Our target is a bacterial protein with a SnoaL-like domain. The site we care about is mostly loop, with a little helix and strand alongside.

Here is the target sequence: MALTEQKFKTWLSAYGRAWEARDGTAFAKLFADNALYYWTPFAEPKKGPAEIAAAFLAASNGQREIDFGARVLYVQAQLGAAHWSCAFTRARTGRRVHLDGVLVVQFDDGGKALSLREWWHTDER

And here is our starting binder, an antibody Fv with heavy and light variable domains: VH: QVQLVESGGGVVQPGRSLRLSCAASGFTFSKSNMHWVRQTTGKGLEWVAIIWADEDKKYYADSVKGRLTISRDNSKNTLYLQMNSLRVEDTALYYCARQANFDDEEVMTLDIWGQGTMVTVSS VL: DIQMTQSPSTLSASVGDRVTITCRASQSVIEWLAWYQQKPGKAPNLLIYKADNLHSGVPSRFSGSGSGTEFTLTISSLQPDDFATYYCQQDNDFNTFGQGTRVEIK

Here is the predicted structure of the unmutated complex.
Amino acid sequence: MALTEQKFKTWLSAYGRAWEARDGTAFAKLFADNALYYWTPFAEPKKGPAEIAAAFLAASNGQREIDFGARVLYVQAQLGAAHWSCAFTRARTGRRVHLDGVLVVQFDDGGKALSLREWWHTDER
Amino acid sequence: QVQLVESGGGVVQPGRSLRLSCAASGFTFSKSNMHWVRQTTGKGLEWVAIIWADEDKKYYADSVKGRLTISRDNSKNTLYLQMNSLRVEDTALYYCARQANFDDEEVMTLDIWGQGTMVTVSS
Amino acid sequence: DIQMTQSPSTLSASVGDRVTITCRASQSVIEWLAWYQQKPGKAPNLLIYKADNLHSGVPSRFSGSGSGTEFTLTISSLQPDDFATYYCQQDNDFNTFGQGTRVEIK
Repeated sequence: MALTEQKFKTWLSAYGRAWEARDGTAFAKLFADNALYYWTPFAEPKKGPAEIAAAFLAASNGQREIDFGARVLYVQAQLGAAHWSCAFTRARTGRRVHLDGVLVVQFDDGGKALSLREWWHTDER
Repeated sequence: QVQLVESGGGVVQPGRSLRLSCAASGFTFSKSNMHWVRQTTGKGLEWVAIIWADEDKKYYADSVKGRLTISRDNSKNTLYLQMNSLRVEDTALYYCARQANFDDEEVMTLDIWGQGTMVTVSS
Repeated sequence: DIQMTQSPSTLSASVGDRVTITCRASQSVIEWLAWYQQKPGKAPNLLIYKADNLHSGVPSRFSGSGSGTEFTLTISSLQPDDFATYYCQQDNDFNTFGQGTRVEIK
């Protein structure tokens, strides 16, 4: 089944809720068994739901008051692209961090991410 | 001489209130982030709350959220912990502690501790 | 919440022994790990911050190492003054303490 804008919005909402809750189990469920998650264009991808969840938990430790948003940019075939933002307070410093970026997801037929690539910038005050 | 001195502990019944104070001296209190930590024989050390040098920013452990309130009065160099709806499990030795300020190191470690004040919640 | 587990809970050692205490975090805390010493009837004393930085005034026989989920405190040659309980503490996501390790001198 081809990806629809509504299905992609639903997946993005689940992605955002998992991040806002720092819920590794919910985050892992978004990905196919053989998924590749490219956090940056420079690093080796995280491979499979278990490794992805572990990396997610490590990164979200020390984030509080997390506020995620996303807007669909493009949907065709099994591919979706979105502009996303996330704001959180870094616990150790009390400073507000803003992430702003783009993600591109390739889905399997079951609506799980097979490939997720991100590009983003950070502003911390 | 850098020093923190807690006071206000005592024996109280469940459901009652108590206010702890921590008098600070020997450092610039208004520029320091301050914490409360409690200790029991059974559970050891448990972090309770932080108040940043910006008096409006506070954070609490889930176990005390909504019942305990951290505050400070920079003009008196005093940290407070208002403890409401006390439970038996709040029985502990309560320490105030200063967050360390190491150049170029943004740590939340605690470099100066008081002697503690004992709170006992029992019927 | 991040769980911090120390091992051993208690150890007995002789003066001059090399003592190693471990601390395991349930999730990575990167390098944000501190060690404290507490003697009976006293408040905790900071020994090490950010995994391996010795706090001012702490004897050089104390050292820390590790990153991520596993950390160690080492006392290279145990002295009589080192009888105490030792706590690790993560400070990446506020603060969580380990349960403590009691070091007894034989």

Every structure and outcome you will meet is computed, and none has been checked by experiment. Numbering runs sequentially along each chain, without an antibody scheme. I call binder residues heavy or light; the rest, such as Asn61, Arg64 and Arg92 at the site, are the target's. Each mutant is made from the best design so far, the parent sequence, and compared with it.

## Mutant 1

We begin with light Q27E and D93N. Light Gln27 hydrogen-bonds to Asn61, while light Asp93 rests against Asn61 and Gly62 and forms salt bridges with Arg22 and Arg64. For this binder, the pair is predicted to hinder binding severely. No reliable pose emerges. Removing a negative charge beside arginines may be responsible, but we cannot separate the mutations.

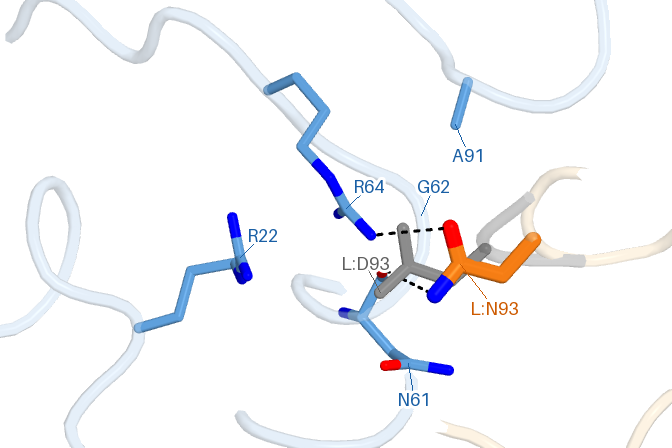
Light D93N near Arg22, Asn61 and Arg64, with the old side chain gray, the new one orange and target residues blue. Dashes in these pictures mark polar contacts in a single prediction; the description keeps to bonds found in a majority of the models.

## Mutant 2

Light Q27K and N92D replace amides that hydrogen-bond to Asn61 and Arg92, respectively. Against the parent sequence, computed binding is far worse. The binder cannot be placed with confidence, so offering Arg92 an acid is no guarantee of a salt bridge.

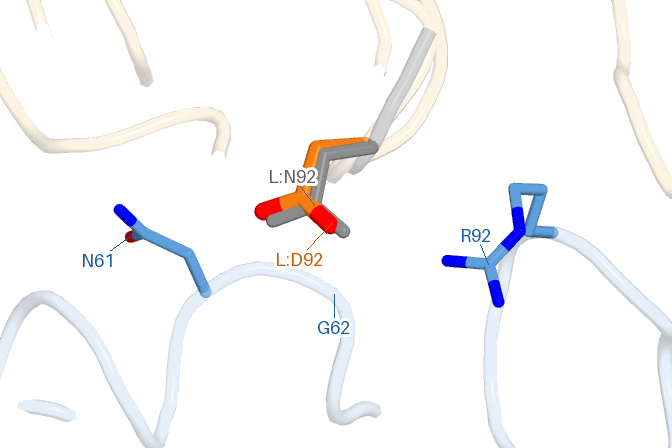
Light N92D, laid onto the parent's pose, near Asn61, Gly62 and Arg92.

## Mutant 3

Now take heavy N101Q and V107G, in CDR-H3. Heavy Asn101 has no lasting target contact, and heavy Val107 only grazes Arg92. The prediction: these mutations weaken binding. The pose is uncertain, and the old contacts offer little explanation.

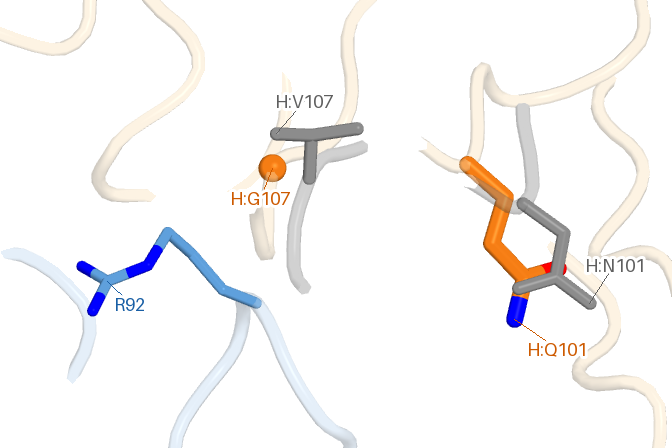
Heavy V107G and N101Q, shown with Arg92.

## Mutant 4

Light Q27T and N92L again replace the hydrogen-bond partners of Asn61 and Arg92. Together they are expected to hinder binding greatly. We get no trustworthy pose. Threonine may be too short to reach, and leucine's side chain cannot hydrogen-bond.

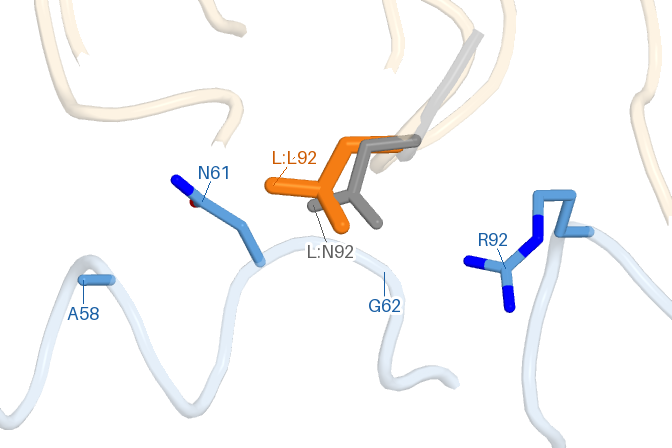
Light N92L, overlaid on the parent's pose, near Ala58, Asn61 and Arg92.

## Mutant 5

Heavy V107G and M108L change a valine that brushes Arg92 and a methionine that packs against it. Modelled binding is about equivalent, so we keep the parent sequence. Leucine still meets Arg92 and glycine makes no steady contact, while heavy Trp52 loses Thr93 and heavy Glu106 loses its backbone hydrogen bond to Arg92. Tolerance of glycine here casts suspicion on heavy N101Q in mutant 3.

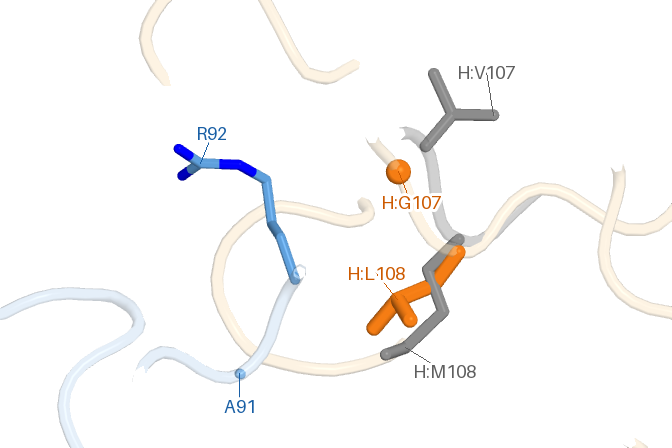
Heavy M108L and V107G beside Ala91 and Arg92.

## Mutant 6

Next come heavy W52S and light N92E. The tryptophan, in CDR-H2, lies against Thr93 and Gly94, and the asparagine bonds to Arg92. The prediction: binding weakens sharply. No dependable pose results. Serine probably leaves a gap where the ring was, though glutamate may share the blame.

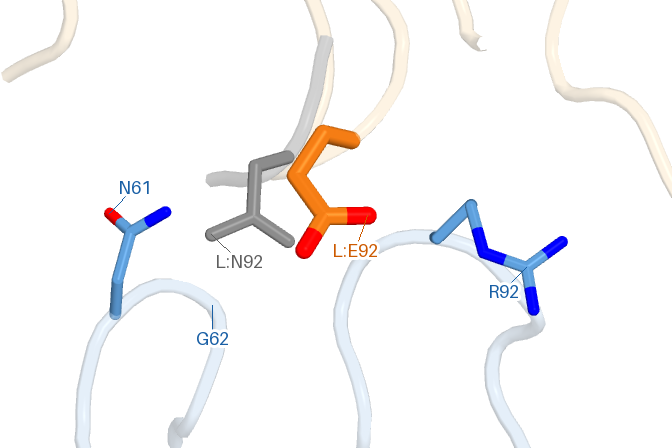
Light N92E near Asn61, Gly62 and Arg92.

## Mutant 7

Consider heavy K57S and E106Q. The lysine hydrogen-bonds to the Gly94 backbone; the glutamate touches Thr93, pairs with Arg95 and bonds to Arg92 through its own backbone. For this binder, the pair is predicted to hinder binding badly. The pose is unresolved, perhaps because both side chains help hold this stretch of the target.

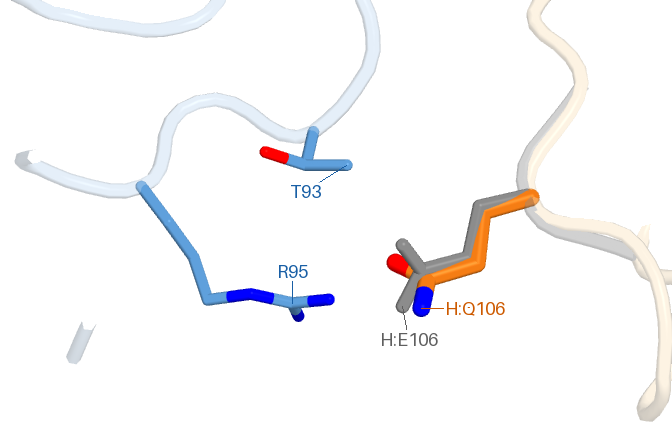
Heavy E106Q, placed on the parent's pose, with Thr93 and Arg95.

## Mutant 8

Heavy W52Y changes the ring lying against Thr93 and Gly94. Computed binding is judged better, and this becomes the parent sequence. Tyrosine keeps both contacts, packs against Ala91 and hydrogen-bonds to its backbone. A ring carrying a hydroxyl plausibly suits a loop with exposed backbone.

The neighbours adjust too. Heavy Gln99 bonds to the Arg92 backbone, heavy Met108 reaches Ala91, and light Ile30 meets Ala58. Meanwhile light Ile2 and light Ser28 release Asn61, and light Asn92 loses its bond to Arg92.

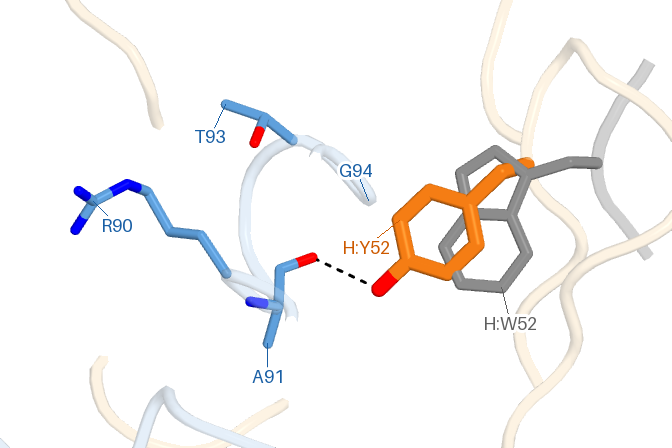
Heavy W52Y with Arg90, Ala91, Thr93 and Gly94.

## Mutant 9

Heavy N33F and Y52S alter a CDR-H1 asparagine that skims Arg92 and Thr93, and the tyrosine we just placed against Ala91. The prediction: binding weakens greatly. There is no convincing pose. Losing the ring is again a likely cost, and phenylalanine may crowd the loop.

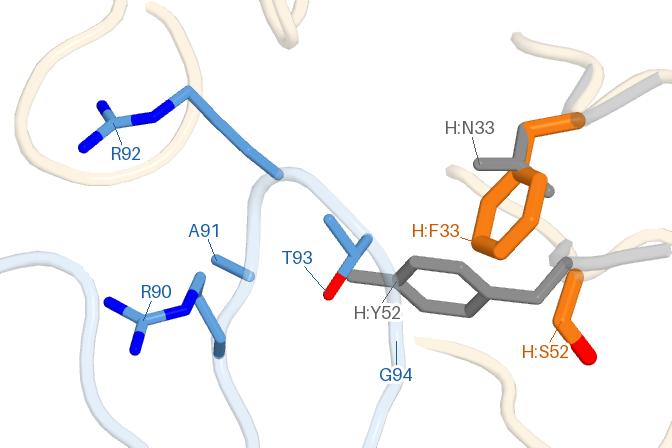
Heavy Y52S and N33F, laid onto the parent's pose, along Arg90 to Gly94.

## Mutant 10

Now we try heavy E106D and light N95L. At this stage the glutamate just packs against Thr93, and the asparagine, in CDR-L3, has no stable target contact. The pair is predicted to help binding, and both mutations enter the parent sequence.

Heavy Asp106 keeps Thr93 and restores the backbone hydrogen bond to Arg92, while heavy Lys57 loses a contact with Thr89. The shorter acid may seat CDR-H3 better. Light Leu95 does not engage the target but could act indirectly, so neither gets sole credit.

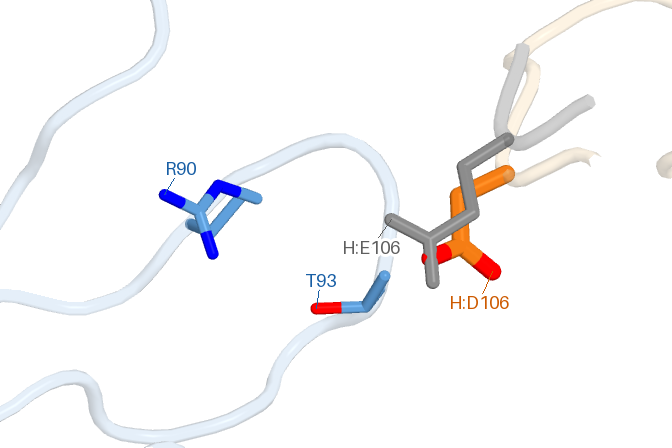
Heavy E106D with Arg90 and Thr93.

## Mutant 11

Heavy D54E comes with light N92V. The aspartate has no steady target partner, and the asparagine now hydrogen-bonds to the Ala58 backbone. Against the parent sequence, modelled binding is worse. Valine packs against Asn61 and bonds backbone to backbone with Gly62, which light Asp93 now also leans on. But the bond to Ala58 goes, as does the packing of light Ile30 there, possibly outweighing those gains.

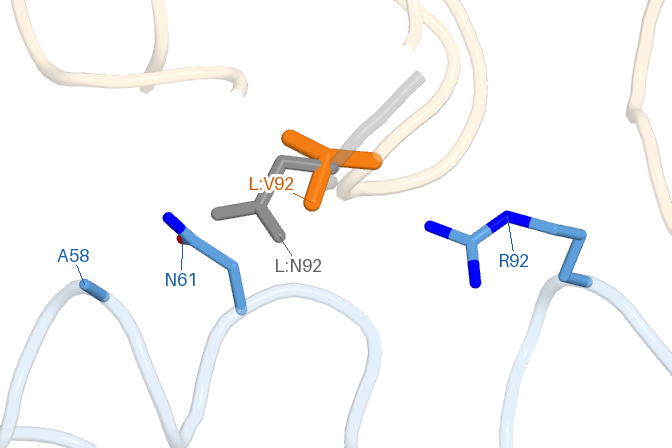
Light N92V with Ala58, Asn61 and Arg92.

## Mutant 12

Heavy N33S and D54E change the asparagine skimming Arg92 and Thr93, and that same unengaged aspartate. The prediction: binding stays about as it is, and so the parent sequence stands. Neither new residue holds the target, consistent with peripheral roles.

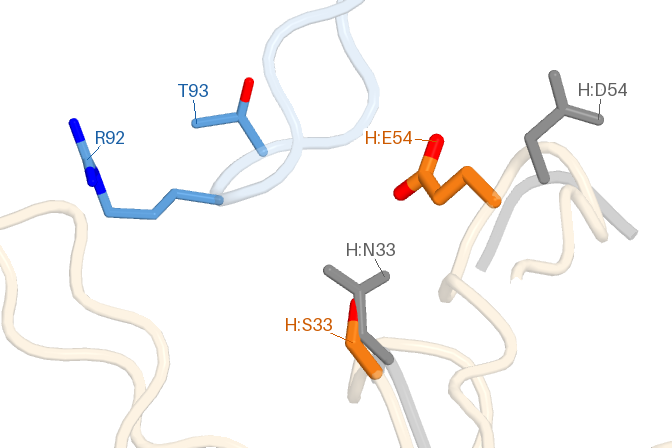
Heavy N33S and D54E, shown with Arg92 and Thr93.

## Mutant 13

In heavy K58Q and M108L, the lysine has no regular target contact, and the methionine lies against Ala91 and Arg92. The pair is computed to be roughly binding-neutral and is not kept. Leucine preserves the packing. Heavy Lys57 gains a salt bridge with Glu65, while heavy Asp106 trades its bond to Arg92 for packing, and these shifts may balance.

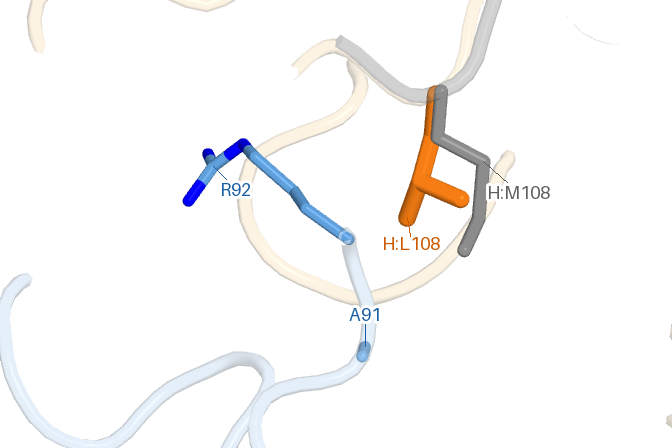
Heavy M108L beside Ala91 and Arg92.

## Mutant 14

Here is heavy D54E alone, lengthening a CDR-H2 acid that has no target partner. Predicted binding is about equivalent to that of the parent sequence, which stays. Glutamate finds no partner either, which points to light N92V as the cost in mutant 11.

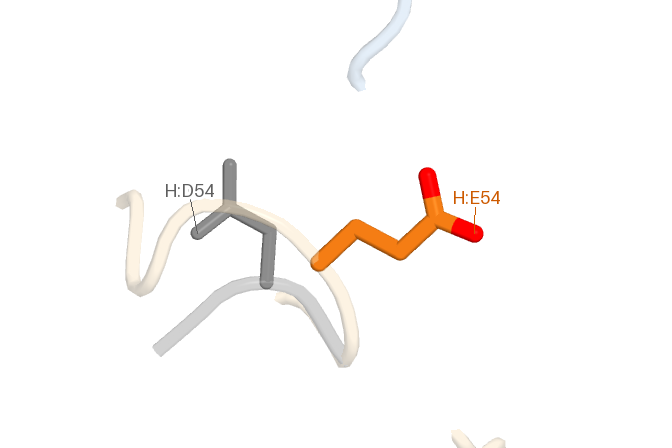
Heavy D54E, with no target residue close enough to draw.

## Mutant 15

Light F94Y adds a hydroxyl to a ring resting on Arg64 and Ala91. The prediction: this weakens binding. Tyrosine keeps those contacts, but heavy Tyr59 gives up its packing against Arg64 and its bond to Glu65, hydrogen-bonding to Arg64 instead. The hydroxyl seems to disturb the neighbouring arrangement.

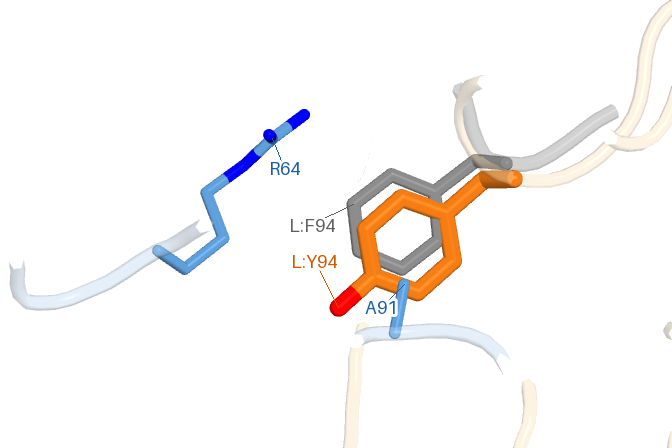
Light F94Y with Arg64 and Ala91.

## Mutant 16

Heavy E105D shortens a CDR-H3 acid with no persistent target contact. For this binder, it is expected to be about binding-neutral, so we leave it behind. Aspartate is equally unengaged, presumably why length matters little.

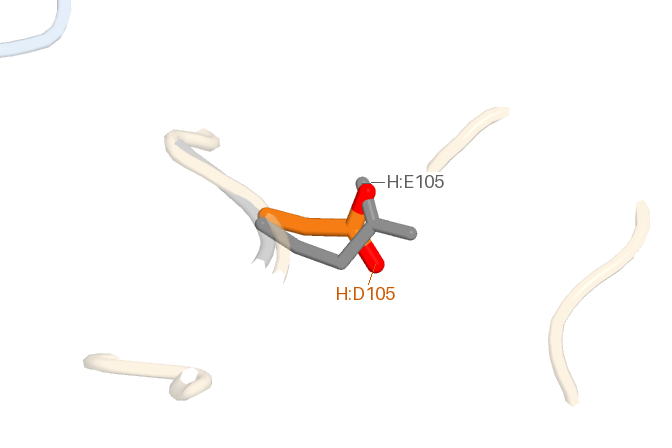
Heavy E105D, with no target residue within drawing range.

## Mutant 17

Heavy M108L alone replaces the methionine against Ala91 and Arg92. Computed binding is judged about equivalent, and the parent sequence stays. Leucine covers both residues, apparently an adequate hydrophobic substitute, although heavy Asp106 loses its backbone bond to Arg92.

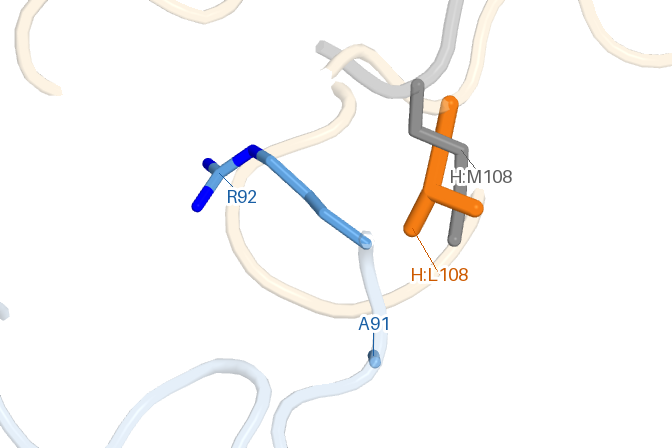
Heavy M108L with Ala91 and Arg92.

## What the predictions favor

Our best design carries heavy W52Y, heavy E106D and light N95L. Its predicted binding is far better than the starting binder's, with moderate confidence in the modelled interface.

Here is its sequence: VH: QVQLVESGGGVVQPGRSLRLSCAASGFTFSKSNMHWVRQTTGKGLEWVAIIYADEDKKYYADSVKGRLTISRDNSKNTLYLQMNSLRVEDTALYYCARQANFDDEDVMTLDIWGQGTMVTVSS VL: DIQMTQSPSTLSASVGDRVTITCRASQSVIEWLAWYQQKPGKAPNLLIYKADNLHSGVPSRFSGSGSGTEFTLTISSLQPDDFATYYCQQDNDFLTFGQGTRVEIK

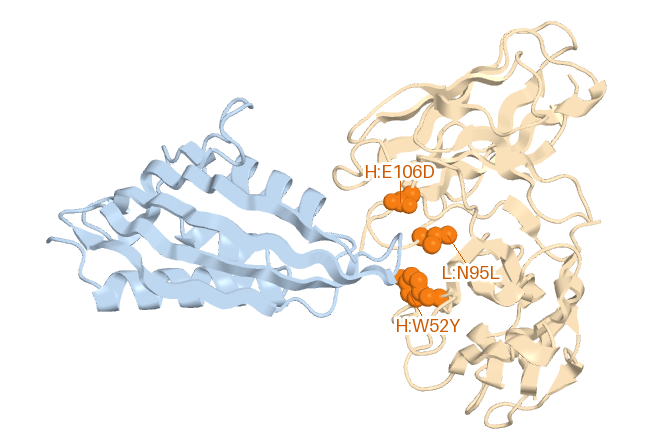
The whole final complex, with the target pale blue, the binder pale orange and side chains that differ from the start as orange spheres.

So what does this target want? Along Ala91 to Gly94, the predictions favor packing combined with backbone hydrogen bonds: tyrosine at heavy 52, methionine or leucine at heavy 108, and polar partners in heavy Lys57 and heavy Gln99. They favor aspartate at heavy 106, tested only alongside light Leu95. Light Trp32 and the backbone of light Asp91 also hold Arg92.

From Ala58 to Glu65, they favor keeping the amides of light Gln27 and light Asn92, hydrophobic light Ile30, and acidic light Asp93 facing Arg64, which also meets the rings of light Phe94 and heavy Tyr59.

They argue against a hydroxyl on light Phe94. On evidence from paired mutations, they also discourage serine at heavy 52, replacing light Asn92, and removing the charges at light 93, heavy 57 or heavy 106. Conservative swaps away from the contacts, at heavy 54 and 105, are predicted to change little.